# Designing an antibody against Hfq, one replacement at a time

The target is the RNA chaperone Hfq from Thermoanaerobaculum.

Target sequence: MENNQQKPSMDVQDSFLATLRREGKPVFVYLLTGKRLTGFIKRFDRYCLVVESHGQEHLVFKHAVASLCLARGEGEGGS

Starting antibody Fv, with each chain numbered sequentially: VH: EVQLVESGGGLVQPGGSLRLSCAASGFTSTYFRMHWVRQAPGKGLEWVASIKLVNGKTSYADSVKGRFTISADTSKNTAYLQMNSLRAEDTAVYYCARDDLYESDTGVVFFLAYWGQGTLVTVSS VL: DIQMTQSPSSLSASVGDRVTITCRASQSISSNYLAWYQQKPGKAPKLLIYSASNLQSGVPSRFSGSRSGTDFTLTISSLQPEDFATYYCQQSANGPRRTFGQGTKVELK

All structures and binding effects described here are computed predictions, and none has been measured.

## 1. Heavy K57R

The first mutant swaps lysine for arginine in CDR-H2. The starting design has no reliable modelled placement on Hfq, so heavy Lys57 has no assignable partners.

Predicted binding is about the same, and the starting design remains the incumbent, the best design so far. Arg57 rests against target Ser79 and hydrogen bonds to its backbone. That residue ends the target chain and is probably too mobile to make a useful anchor.

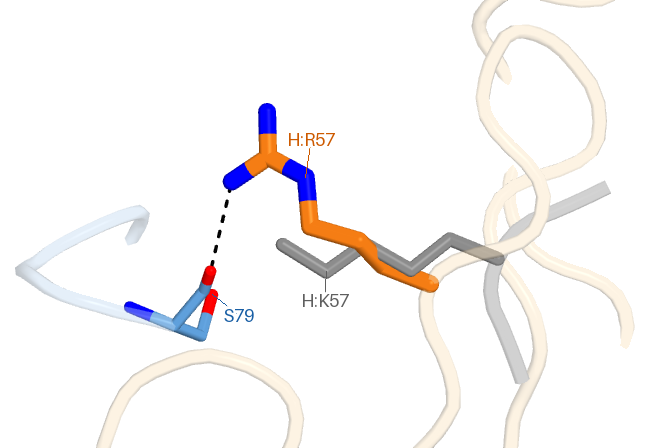
Heavy K57R near target Ser79, with the old side chain in gray, the new one in orange and the target in blue. The close-ups each come from a single predicted structure, whose polar contacts are dashed; the discussion ignores those that don't recur across predictions.

## 2. Heavy F27M

In CDR-H1, flexible methionine replaces the ring of heavy Phe27, whose contacts are likewise undefined.

The calculation has no real preference, so phenylalanine stays. The antibody still finds no clear position, which leaves little to learn about this side chain.

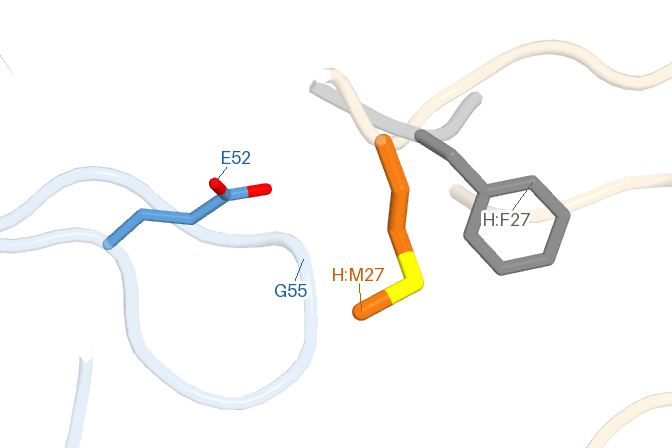
Heavy F27M with target Glu52 and Gly55.

## 3. Light N94Q

This replacement lengthens light Asn94 in CDR-L3 by one carbon while keeping its amide. No partners can be assigned to the asparagine.

Predicted affinity holds level, and the incumbent stands. Gln94 makes no consistent contact with Hfq, so the extra reach appears to go unused.

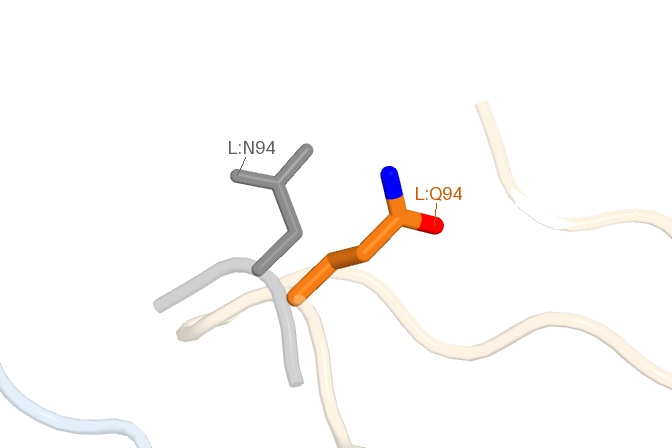
Light N94Q, with no target residue near enough to draw.

## 4. Heavy R33F

Heavy Arg33 in CDR-H1, also without defined contacts, trades its positive charge for an aromatic ring.

The mutant is expected to bind about as well as the incumbent and is set aside. Its placement remains uncertain, so contacts offer no explanation.

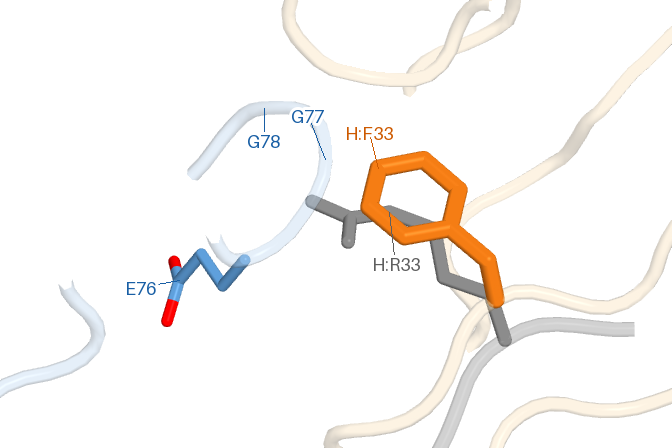
Heavy R33F with target Glu76, Gly77 and Gly78.

## 5. Light N32H

In CDR-L1, histidine replaces light Asn32, whose partners in the starting design are unknown.

Predicted binding is far stronger, and this mutant becomes the incumbent. The antibody now has a defined position on Hfq, yet His32 itself holds no lasting contact with it. The ring may help shape the neighboring loops, but its contacts do not explain the gain.

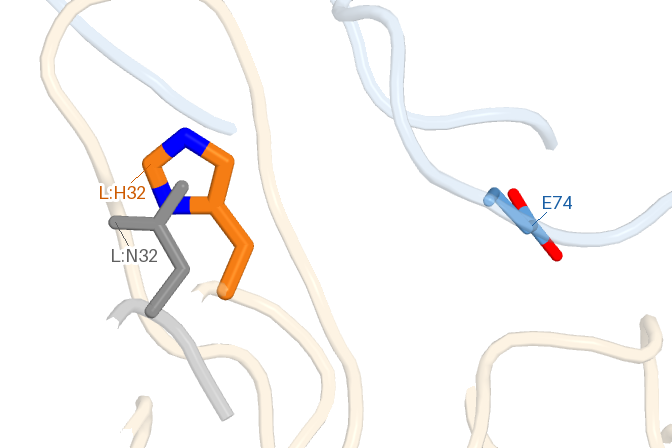
Light N32H with target Glu74.

## 6. Heavy K57R

The arginine replacement returns, now alongside light His32. In this incumbent, heavy Lys57 has no regular partner on the target.

Predicted affinity hardly moves, and lysine is kept. Arg57 does not engage Hfq consistently either, which suggests that the choice between these positive side chains matters little.

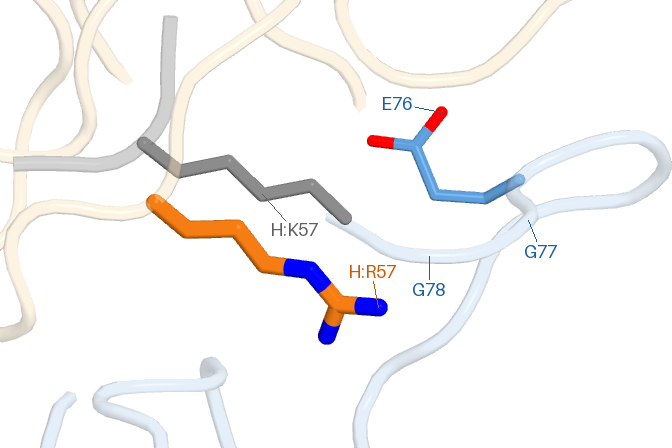
Heavy K57R with target Glu76, Gly77 and Gly78.

## 7. Heavy F27M

Methionine is also tried again on the design carrying light His32, where heavy Phe27 makes no persistent target contact.

This time the replacement is strongly disfavored by the calculation and is dropped. The antibody loses its defined placement. Direct contacts do not account for this, although an aromatic ring here may support the shape of CDR-H1, which could matter only once there is a binding arrangement to disturb.

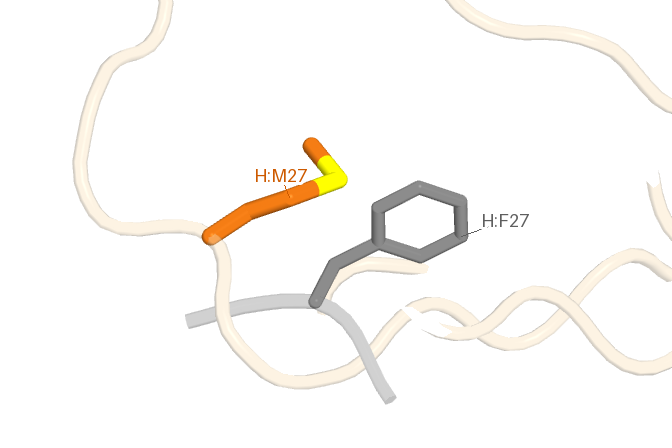
Heavy F27M, with no target residue within drawing range.

## 8. Heavy E103N

Heavy Glu103 in CDR-H3 forms a salt bridge with target Arg36, hydrogen bonds to target Thr38 and His54, and lies against Thr38. Its replacement, asparagine, is shorter and neutral.

Predicted affinity falls sharply, so glutamate stays. The mutant can no longer be placed reliably on Hfq. Glutamate probably supplies both the charge and the reach needed to fasten the loop to this polar patch.

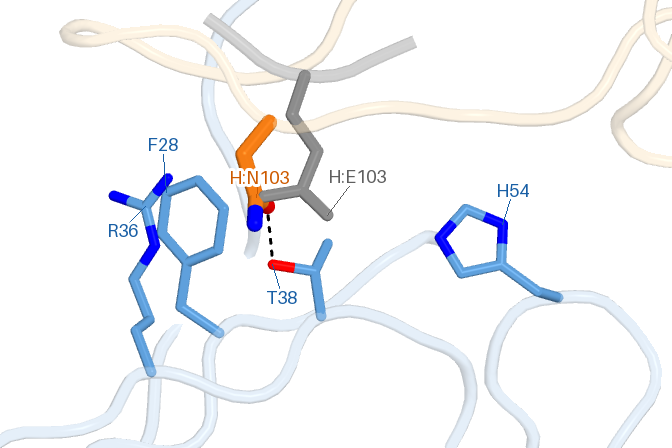
Heavy E103N with target Phe28, Arg36, Thr38 and His54.

## 9. Heavy Y31F

Heavy Tyr31 in CDR-H1 sits against target Gly24, Phe40, Lys42 and Glu52. Phenylalanine keeps the ring and removes the hydroxyl.

The mutant is expected to be a stronger binder and takes over as the incumbent. Phe31 touches the same residues. The ring of target Phe40 and the carbon stems of Lys42 and Glu52 plausibly suit a fully nonpolar partner, whereas a hydroxyl may have to shed water without gaining a hydrogen bond.

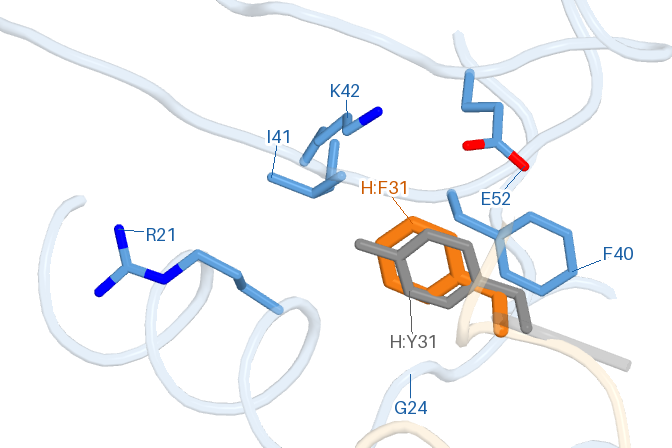
Heavy Y31F with target Arg21, Gly24, Phe40, Ile41, Lys42 and Glu52.

## 10. Light R98N

Light Arg98 in CDR-L3 forms a salt bridge with target Glu74, in the glycine-rich tail of Hfq. This mutant puts asparagine in its place.

Predicted binding is much weaker, and arginine is retained. Asn98 has no stable target partner. The likely cause is the lost charge pair, which a short, neutral amide cannot reproduce.

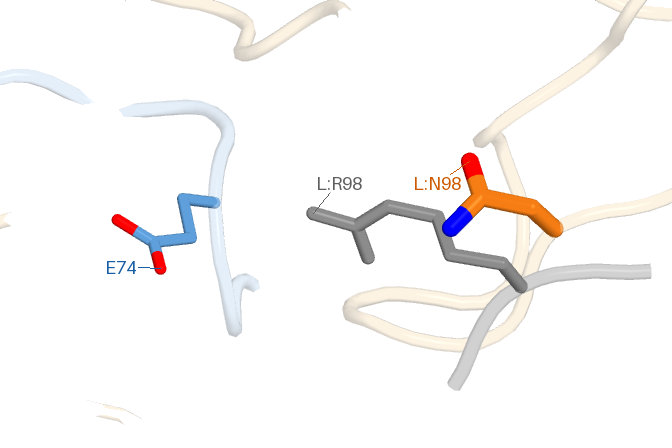
Light R98N with target Glu74.

## 11. Heavy S29Y

Heavy Ser29 in CDR-H1 hydrogen bonds to target Glu52. Tyrosine also carries a hydroxyl, at the far end of a large ring.

The calculation strongly disfavors the replacement, leaving the incumbent in place. Tyr29 leans on target Lys42 and Glu52, but the hydrogen bond is gone. Added packing apparently cannot make up for a hydroxyl held at a suitable distance from the carboxylate.

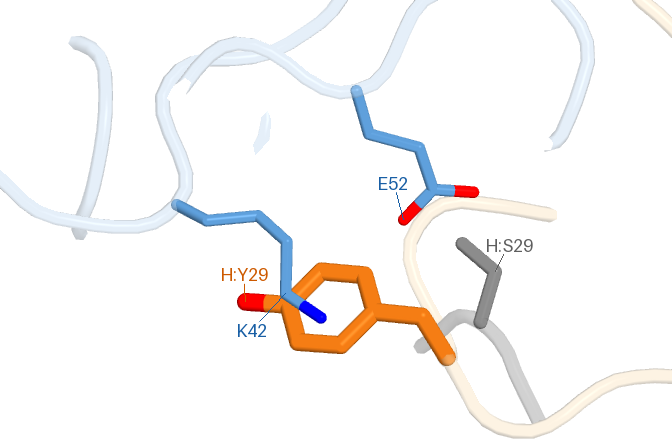
Heavy S29Y with target Lys42 and Glu52.

## 12. Heavy S29G

Glycine removes the side chain of heavy Ser29, the same hydrogen-bond partner of target Glu52.

Predicted affinity falls steeply, and serine stays. Gly29 only grazes target Glu52 and Gly55, and contacts shift elsewhere. The backbone of heavy Thr30 gains a hydrogen bond to Glu52, while target His54 gains a hydrogen bond with heavy Asp100 and packing from heavy Leu101.

Meanwhile, heavy Lys52 loses its hydrogen bond to the backbone of target Gly24, heavy Glu103 loses its bond to His54, and heavy Phe110 leaves target Pro26. Both Ser29 mutants give up the serine's bond to Glu52, making that the likeliest shared cause. Glycine may also loosen the loop.

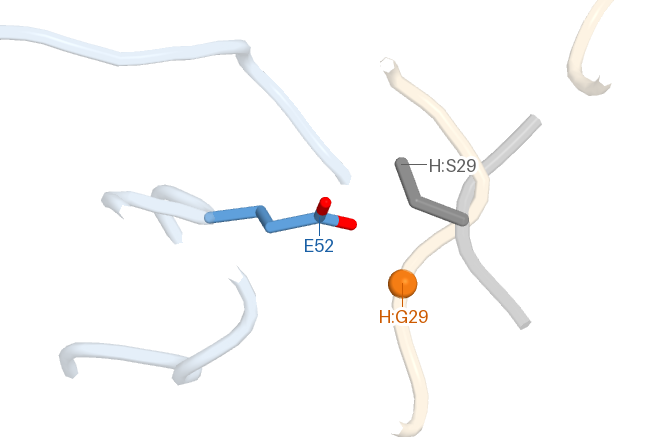
Heavy S29G with target Glu52.

## 13. Heavy F31N

Small, polar asparagine replaces heavy Phe31, which lies against target Gly24, Phe40, Lys42 and Glu52.

This mutant is expected to be a weaker binder and is not carried forward. Asn31 still touches Phe40 and adds a hydrogen bond to Glu52, but no longer meets Gly24 or Lys42. Broad nonpolar coverage seems to be worth more here than the new bond.

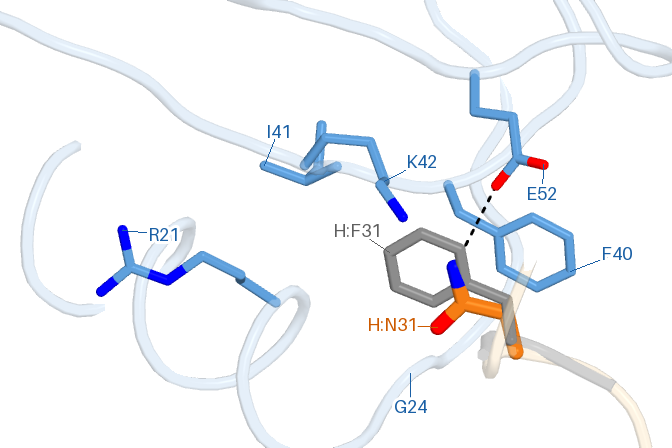
Heavy F31N with target Arg21, Gly24, Phe40, Ile41, Lys42 and Glu52.

## 14. Heavy F31H

Histidine offers the same target patch a smaller, more polar ring than heavy Phe31.

Predicted binding is weaker, so phenylalanine remains. His31 keeps contact with target Gly24, Phe40 and Lys42 but loses Glu52. Target Glu74 also loses its salt bridge with heavy Arg33 and its packing with heavy Phe110. Taken with tyrosine and asparagine, this suggests that the site prefers a ring without polar atoms.

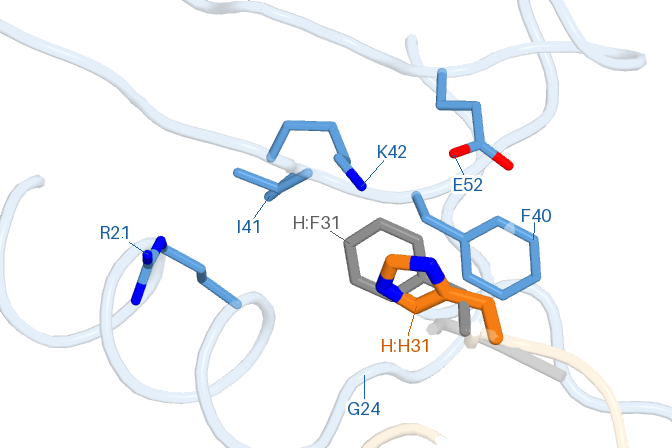
Heavy F31H with target Arg21, Gly24, Phe40, Ile41, Lys42 and Glu52.

## 15. Heavy T30I

Heavy Thr30 in CDR-H1 has no sustained contact with Hfq. Isoleucine keeps its branched shape but is larger and nonpolar.

Predicted affinity rises, making this mutant the incumbent. Ile30 just brushes Arg21 on the target helix, which seems too little to explain the gain. Neighboring heavy Phe31 now also rests against Arg21, so the loop may be seated a little differently.

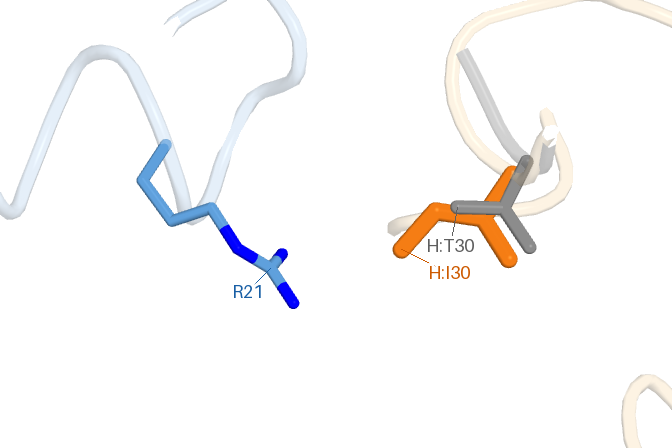
Heavy T30I with target Arg21.

## 16. Heavy F27Y

In this incumbent, heavy Phe27 lies against target Glu52 and Gly55. Tyrosine adds a hydroxyl to its ring.

Predicted binding is essentially unchanged, and the incumbent is kept. Tyr27 preserves the packing and hydrogen bonds to Glu52, a gain perhaps offset by the cost of displacing water. Tolerance of tyrosine, after the earlier loss with methionine, fits a preference for an aromatic ring.

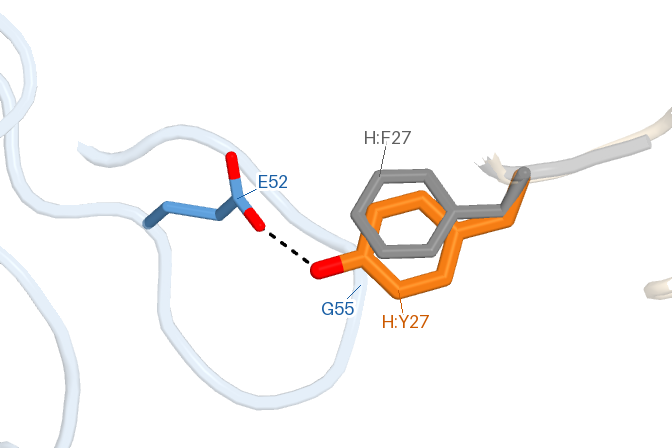
Heavy F27Y with target Glu52 and Gly55.

## The final design

The best design overall carries light N32H, heavy Y31F and heavy T30I. Its predicted binding is far stronger than that of the starting antibody, and its interface is modelled with confidence.

Final sequence: VH: EVQLVESGGGLVQPGGSLRLSCAASGFTSIFFRMHWVRQAPGKGLEWVASIKLVNGKTSYADSVKGRFTISADTSKNTAYLQMNSLRAEDTAVYYCARDDLYESDTGVVFFLAYWGQGTLVTVSS VL: DIQMTQSPSSLSASVGDRVTITCRASQSISSHYLAWYQQKPGKAPKLLIYSASNLQSGVPSRFSGSRSGTDFTLTISSLQPEDFATYYCQQSANGPRRTFGQGTKVELK

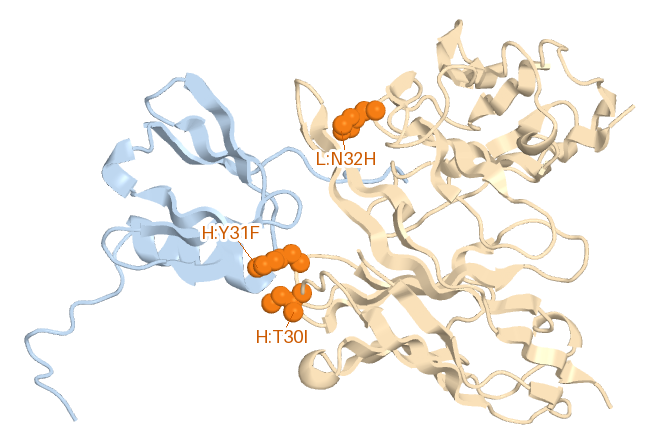
The final complex, with Hfq in pale blue, the antibody in pale orange and the side chains that differ from the start as orange spheres.

## What Hfq wants from a binder

In CDR-H1, the predictions favor a nonpolar ring at heavy 31, covering the surface around target Phe40, and a small hydrogen-bond donor, serine, at heavy 29 for target Glu52. They also favor an aromatic residue at heavy 27, isoleucine over threonine at heavy 30 and, in CDR-L1, histidine over asparagine at light 32. The last two may act indirectly.

Charge pairing is favored too, with heavy Glu103 facing target Arg36 and light Arg98 facing target Glu74. The latter salt bridge is not among the final model's contacts, where heavy Arg33 pairs with Glu74.

The modelled interface also draws on positions that were never varied. Heavy Phe32, Leu101, Val108 and Phe110 together cover a nonpolar surface including target Pro26, Phe28 and Phe40, while heavy Val108 and light Gly95 make backbone hydrogen bonds to the target's tail.

The calculations argue against polar residues at heavy 31, tyrosine or glycine at heavy 29, methionine at heavy 27, and short neutral amides at heavy 103 or light 98. They give little reason to add a hydrogen bond at the expense of well-matched packing.